Interviewer: The target is cytochrome b561 from Pseudomonadota, and the binder is a nanobody, numbered sequentially along its chain.

Target sequence: MLNSTAQIETSNPSRLIRRLCKHWSHKFEVSFDDQQGRIAFGEAQCLLTAGTGSLTAQVQTEDEAQLTRMETVVADHLQRMSADETFNFVWQR

Starting binder sequence: QVQLVESGGGLVQPGGSLRLSCAASGRGFSRLIINWVRQPPGKGLEWVSGITGSGSKTTYADSVEGRFTIIRDNDKKMVYLQMTSLKTEDTAVYYCAKGFFDGGYSLLTYEGQGTQVTVSS

Designer: Every structure and binding outcome here is a computational estimate, and none has been measured.

Interviewer: The first step is S56R. The binder's Ser56 hydrogen-bonds to the target's Glu29. Does this replacement compromise binding?

Designer: No, predicted binding roughly matches the start. Arg56 forms a salt bridge with Glu29, while the binder's Lys57 loses its packing against target Lys27. The gain and loss may cancel. The parent sequence, meaning the best design so far, keeps Ser56.

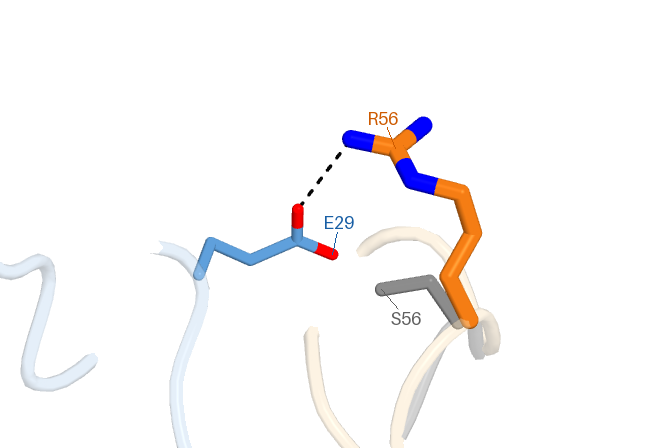
S56R beside target Glu29, with the old side chain in gray, the new one in orange and target residues in blue. In every panel, a dashed line is a polar contact in that particular model; the text follows the consensus of the predictions, so the two can differ.

Interviewer: The binder's Leu107 rests against target Arg69 and Met70. If I introduce L107F, does binding go down?

Designer: No, it is predicted to go up. Phe107 touches the same residues, and the binder's Phe100 trades contact with target Val73 for Phe41. The broader ring probably covers this stretch of helix better. L107F joins the parent sequence.

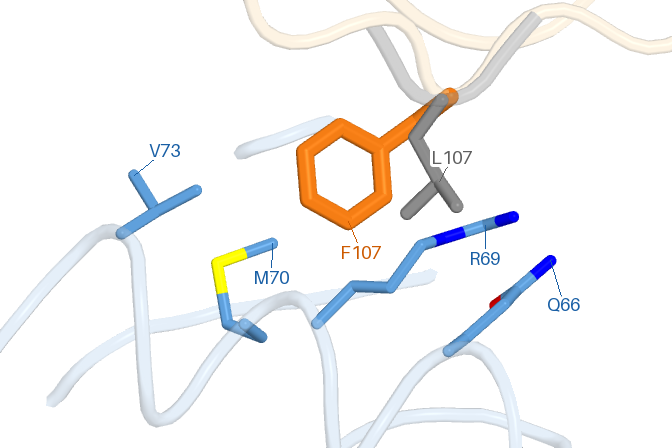
L107F with target Gln66, Arg69, Met70 and Val73.

Interviewer: The binder's Leu32 lies against target Glu43. Explain what L32F does to binding.

Designer: It impairs predicted binding. Phe32 still touches only Glu43, so the ring seems to add hydrophobic bulk beside a charged residue without finding another partner. Leu32 stays.

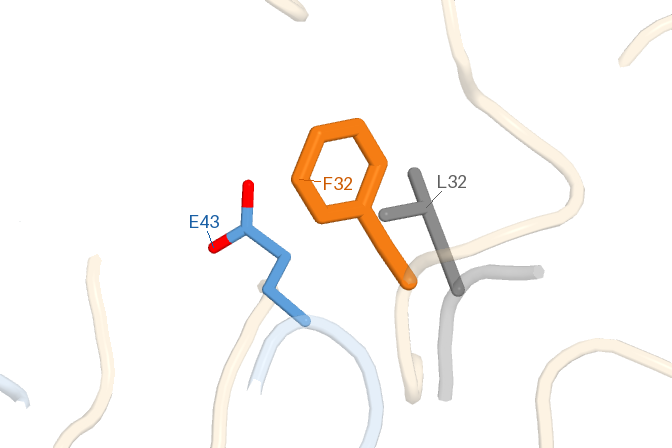
L32F beside target Glu43.

Interviewer: The binder's Thr52 touches target Phe28 and Glu29, hydrogen-bonding to the latter. True or false: T52D would boost affinity.

Designer: False; predicted affinity falls sharply. No reliable bound arrangement emerges, so the new contacts are unknown. Aspartate would exchange a hydrogen-bond donor for a negative charge next to Glu29, which likely repels it. Thr52 stays.

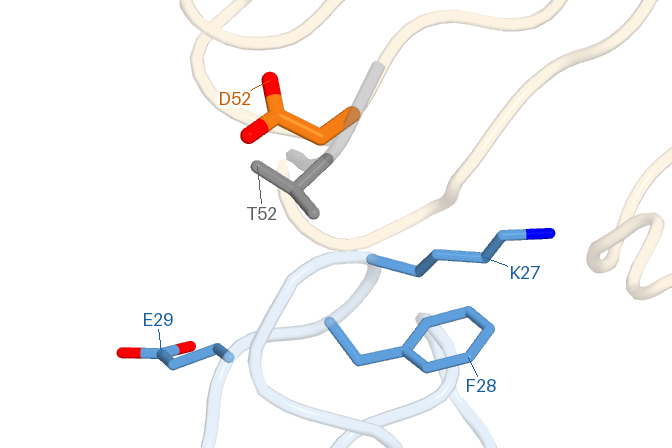
T52D with target Lys27, Phe28 and Glu29.

Interviewer: The binder's Ser54 also hydrogen-bonds to target Glu29. Does S54R weaken or strengthen binding?

Designer: It weakens it in the prediction. Arg54 lies against Glu29 and makes a backbone hydrogen bond to it, but no salt bridge forms. A short hydroxyl side chain apparently fits here better than a long, positive one, so Ser54 remains.

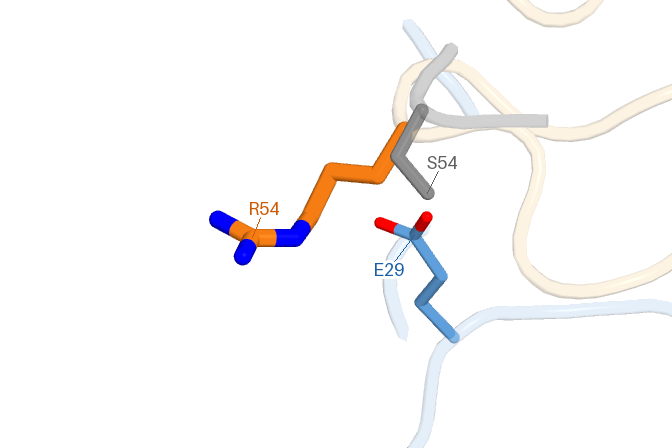
S54R beside target Glu29.

Interviewer: I'm deciding whether to order K57N. The binder's Lys57 hydrogen-bonds to the backbone of target Ser25 and leans on target Lys27. Does the variant bind better or worse than the parent sequence?

Designer: Far worse, by the prediction, and the binder can't be placed with confidence. Asparagine is probably too short to reach that backbone while also lying along Lys27. Lys57 is kept.

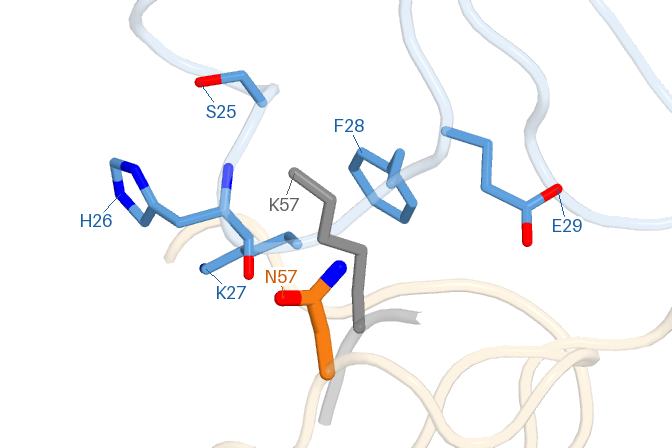
K57N with the target stretch from Ser25 to Glu29.

Interviewer: The binder's Thr59 also touches target Lys27. Does T59Y compromise binding relative to the parent sequence?

Designer: Yes, it severely compromises modelled binding. The complex is too uncertain to read contacts from, though a large ring may crowd the target around Lys27, where threonine fits. Thr59 stays.

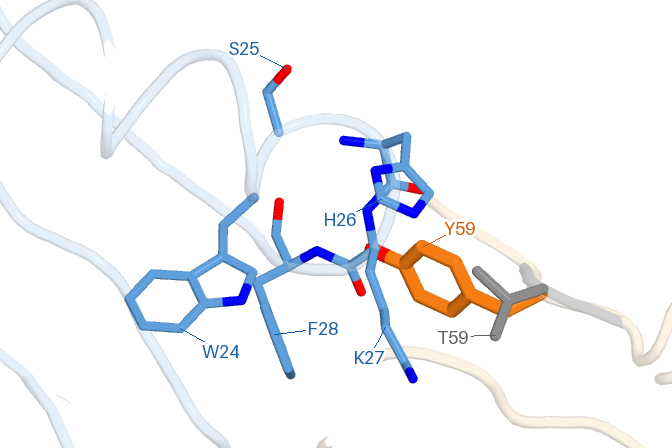
T59Y overlaid on the parent's pose, with target Trp24 through Phe28.

Interviewer: The binder's Phe100 sits among target Phe28, Phe41 and Met70. So if I introduce F100E, does binding go down?

Designer: Yes, computed binding drops steeply, and there is no dependable picture of the complex. Those target residues form a hydrophobic patch, where burying a carboxylate would likely cost its hydration with little in return. The replacement is dropped.

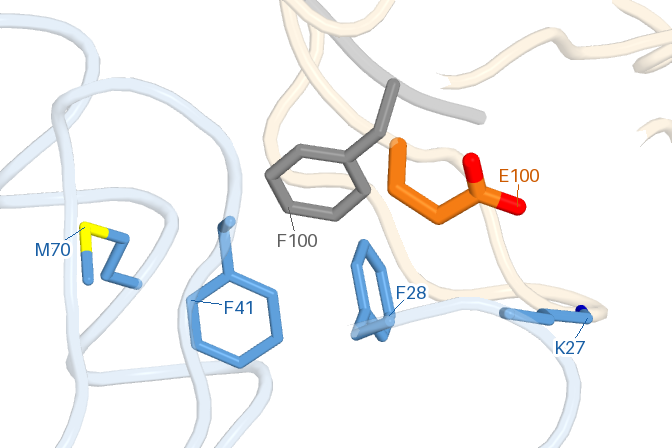
F100E with target Lys27, Phe28, Phe41 and Met70.

Interviewer: The binder's Arg31 makes a salt bridge with target Glu62. Explain what R31T does to binding.

Designer: It is expected to impair binding. Thr31 only grazes target Gly42, and the salt bridge is gone. Losing both reach and positive charge plausibly accounts for that. Arg31 remains.

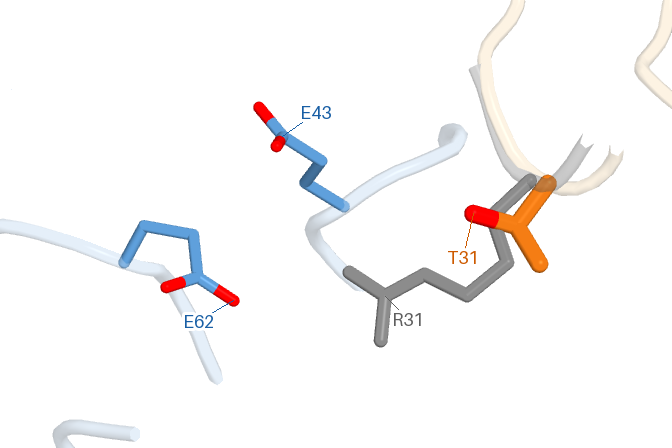
R31T with target Glu43 and Glu62.

Interviewer: Back to the binder's Lys57, which meets the target's Ser25 backbone and Lys27. True or false: K57Q would boost affinity.

Designer: False; modelled affinity goes far down, with no trustworthy placement of the binder. Glutamine is longer than asparagine and still doesn't substitute, suggesting that lysine's full reach, its charge or both matter. Lys57 stays.

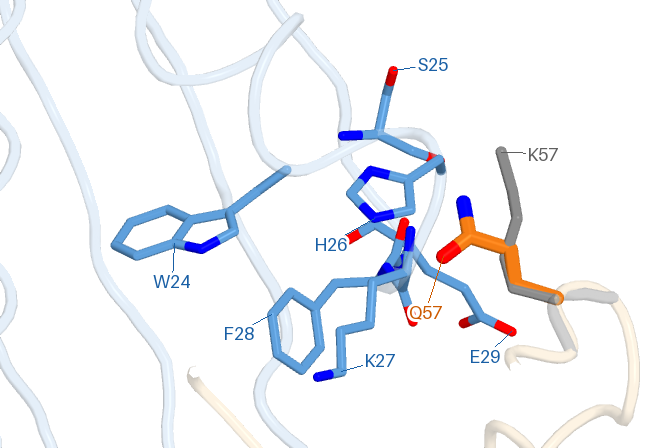
K57Q overlaid on the parent's pose, with target Trp24 through Glu29.

Interviewer: The binder's Thr52 sits against target Phe28 and hydrogen-bonds to target Glu29. Does T52Y weaken or strengthen binding?

Designer: It greatly weakens predicted binding and leaves the bound structure uncertain. Tyrosine keeps a hydroxyl but carries it much farther out. Together with T52D, this suggests the site favors something both small and uncharged. Thr52 is retained.

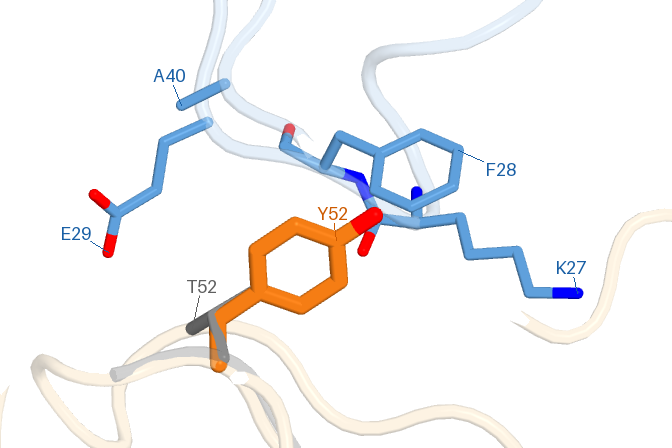
T52Y overlaid on the parent's pose, with target Lys27, Phe28, Glu29 and Ala40.

Interviewer: I'm considering ordering F100I, which changes the binder's ring facing target Phe28, Phe41 and Met70. Does it bind better or worse than the parent sequence?

Designer: Much worse, as computed, and no convincing complex appears. Hydrophobic character alone seems insufficient: short, branched isoleucine probably can't span the patch or meet its aromatic residues as a ring does. The parent sequence is unchanged.

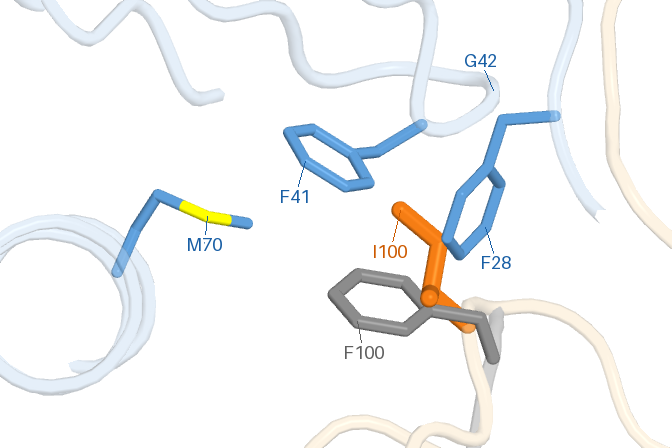
F100I overlaid on the parent's pose, with target Phe28, Phe41, Gly42 and Met70.

Interviewer: The binder's Phe101 makes a backbone hydrogen bond to target Lys27. Does F101Y compromise binding?

Designer: No, it's a predicted improvement. Tyr101 only brushes target Lys27 and Phe28, while the binder's Phe107 gains contact with target Ala65. Tyrosine's own contacts don't explain the gain, though the loop may settle differently. F101Y is carried forward alongside L107F.

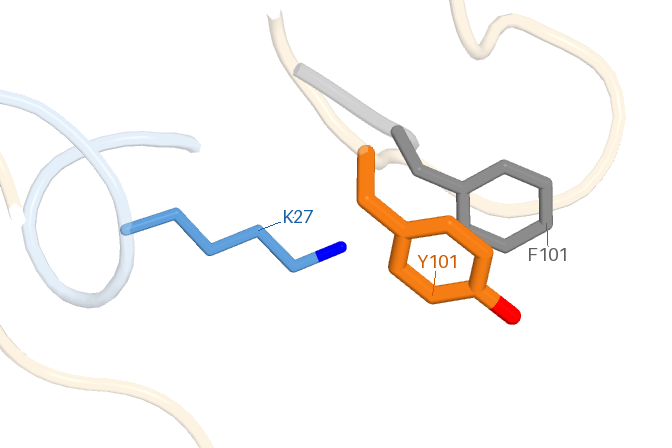
F101Y beside target Lys27.

Interviewer: In this parent sequence, Thr52 still touches target Phe28 and hydrogen-bonds to target Glu29. If I introduce T52D here, does binding go down?

Designer: Yes, predicted binding again drops heavily, without a credible bound arrangement. The likely conflict between neighboring negative charges seems to persist with Tyr101 in the binder. Thr52 stays.

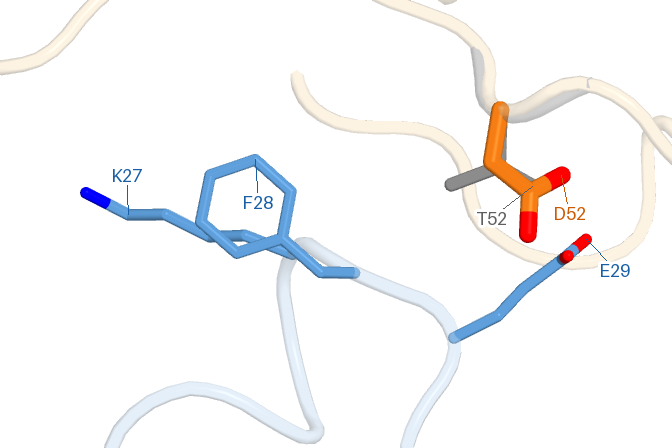
T52D overlaid on the parent's pose, with target Lys27, Phe28 and Glu29.

Interviewer: The binder's Phe107 now lies against target Ala65, Gln66 and Arg69. Explain what the reversal F107L does to binding.

Designer: It impairs modelled binding. Leu107 touches target Gln66, Arg69 and Met70 but misses Ala65. Elsewhere, the binder's Phe100 regains target Val73, and its Tyr101 makes a backbone hydrogen bond to target Lys27. Those gains apparently don't make up for the ring's broader surface, so Phe107 remains.

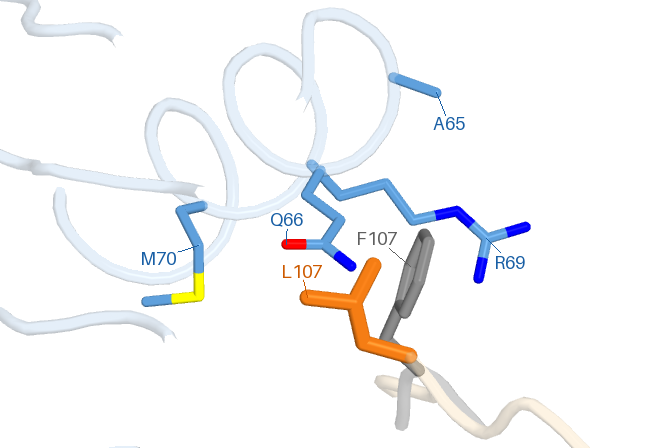
F107L with target Ala65, Gln66, Arg69 and Met70.

Interviewer: The binder's Tyr105 lies across target Val73, Asp76 and His77, with a hydrogen bond to Asp76. True or false: Y105K would boost affinity.

Designer: False; expected affinity goes down by a wide margin. Lys105 keeps Val73 and forms a salt bridge with Asp76, but loses the packing against Asp76 and His77. The binder's Phe100 and Asp102 gain packing against target Val73 and Trp24, respectively. The ring's coverage of the helix seems worth much more than these additions, and Tyr105 stays.

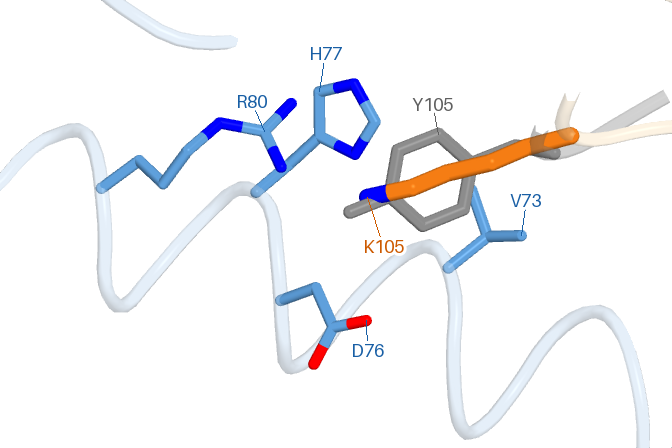
Y105K with target Val73, Asp76, His77 and Arg80.

Interviewer: The binder's Phe100 contacts target Phe28, Phe41 and Met70. Does F100W weaken or strengthen binding?

Designer: It strengthens predicted binding. Trp100 keeps both phenylalanines and reaches target Arg69 and Val73 in place of Met70. The binder's Gly104 gains a backbone hydrogen bond to Arg69, although its Lys98 loses both packing and a salt bridge with target Glu43. Taken with the glutamate and isoleucine steps, this suggests the patch rewards a broad aromatic face. F100W enters the parent sequence.

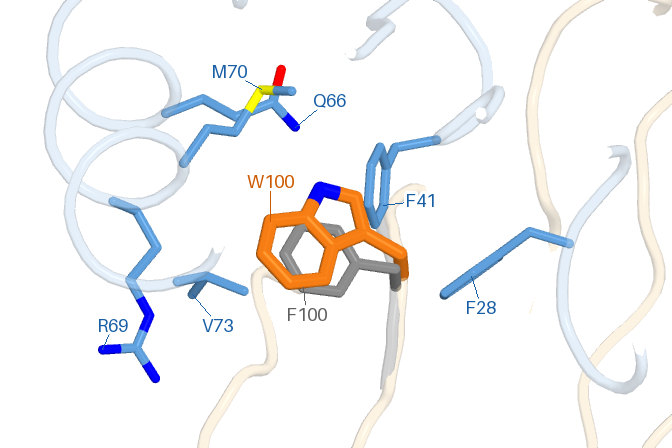
F100W with target Phe28, Phe41, Gln66, Arg69, Met70 and Val73.

Interviewer: I'm deciding whether to order I33M. The binder's Ile33 rests on target Phe28, Phe41 and Gly42. Is binding better or worse?

Designer: Neither, it's predicted to be about the same. Met33 touches the same residues, so either medium-sized hydrophobic side chain appears to serve. The parent sequence keeps Ile33.

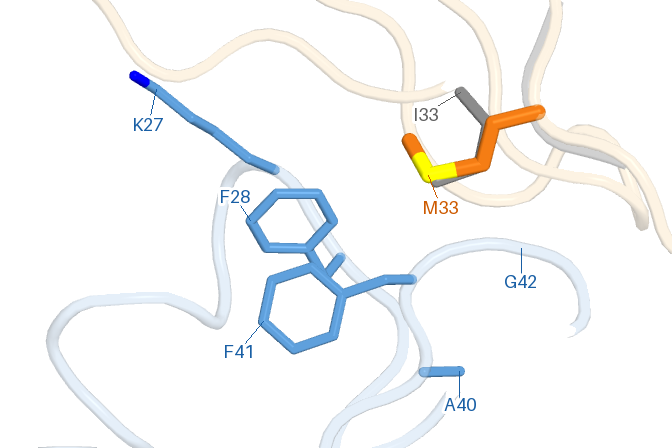
I33M with target Lys27, Phe28, Ala40, Phe41 and Gly42.

Interviewer: The binder's Asp102 hydrogen-bonds to target Trp24 and forms a salt bridge with target Lys27. Does D102E compromise binding?

Designer: Yes, computed binding suffers. Glu102 keeps both interactions and adds packing against Trp24. The binder's Tyr101 gains a backbone hydrogen bond to Lys27, and its Tyr105 and Phe107 pick up target Thr72 and Met70, respectively. However, Tyr105 loses its packing against target Asp76 and His77, and the binder's Gly104 loses its bond to target Arg69. The extra methylene probably shifts the loop out of its better fit. Asp102 stays.

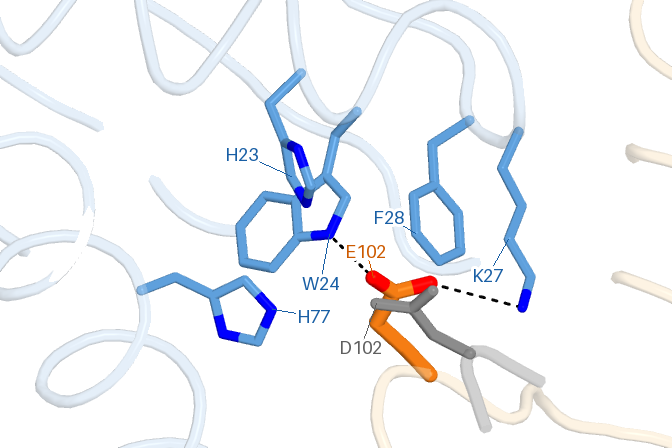
D102E with target His23, Trp24, Lys27, Phe28 and His77.

Interviewer: Which design comes out best overall?

Designer: The one carrying F100W/F101Y/L107F. It is predicted to bind far better than the start, and its interface is modelled with confidence.

Its sequence is: QVQLVESGGGLVQPGGSLRLSCAASGRGFSRLIINWVRQPPGKGLEWVSGITGSGSKTTYADSVEGRFTIIRDNDKKMVYLQMTSLKTEDTAVYYCAKGWYDGGYSFLTYEGQGTQVTVSS

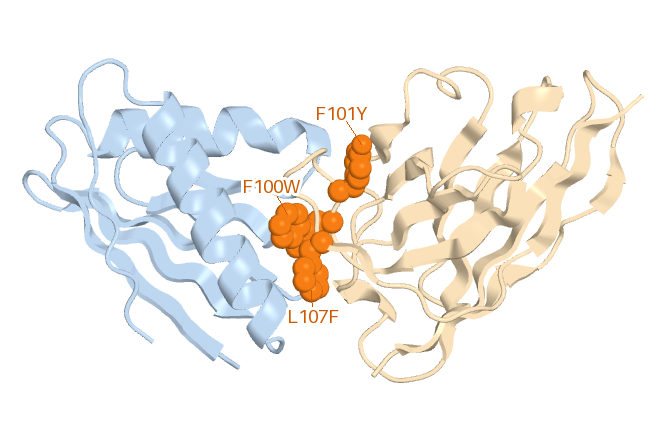
The whole final complex, with the target in pale blue, the binder in pale orange and the side chains of F100W/F101Y/L107F as orange spheres.

Interviewer: So what does this target want from a binder?

Designer: The predictions favor aromatic side chains on the binder's long third loop. Trp100 spans target Phe28, Phe41, Arg69 and Val73. The binder's Phe107 covers target Ala65, Gln66 and Arg69, while its Tyr105 lies farther along that helix and hydrogen-bonds to target Asp76 and Arg80. Tyrosine is also preferred over phenylalanine at binder position 101, for reasons the contacts leave unclear.

Around these, they favor polar side chains of suitable length. The binder's Asp102 pairs with target Trp24 and Lys27, its Lys57 reaches the target's Ser25 backbone, and its small Thr52 and Ser54 hydrogen-bond to target Glu29. Compact Thr59 and long, positive Arg31 are worth keeping in the binder too. There is some latitude at binder position 33, for methionine, and at 56, for arginine.

The predictions argue against an acid at binder position 52 or 100, added bulk at 32, 52, 54 or 59, a shorter neutral residue at 31 or 57, and a longer acid at 102. They also disfavor giving up the rings at 100, 105 and 107, even where a salt bridge is offered in exchange.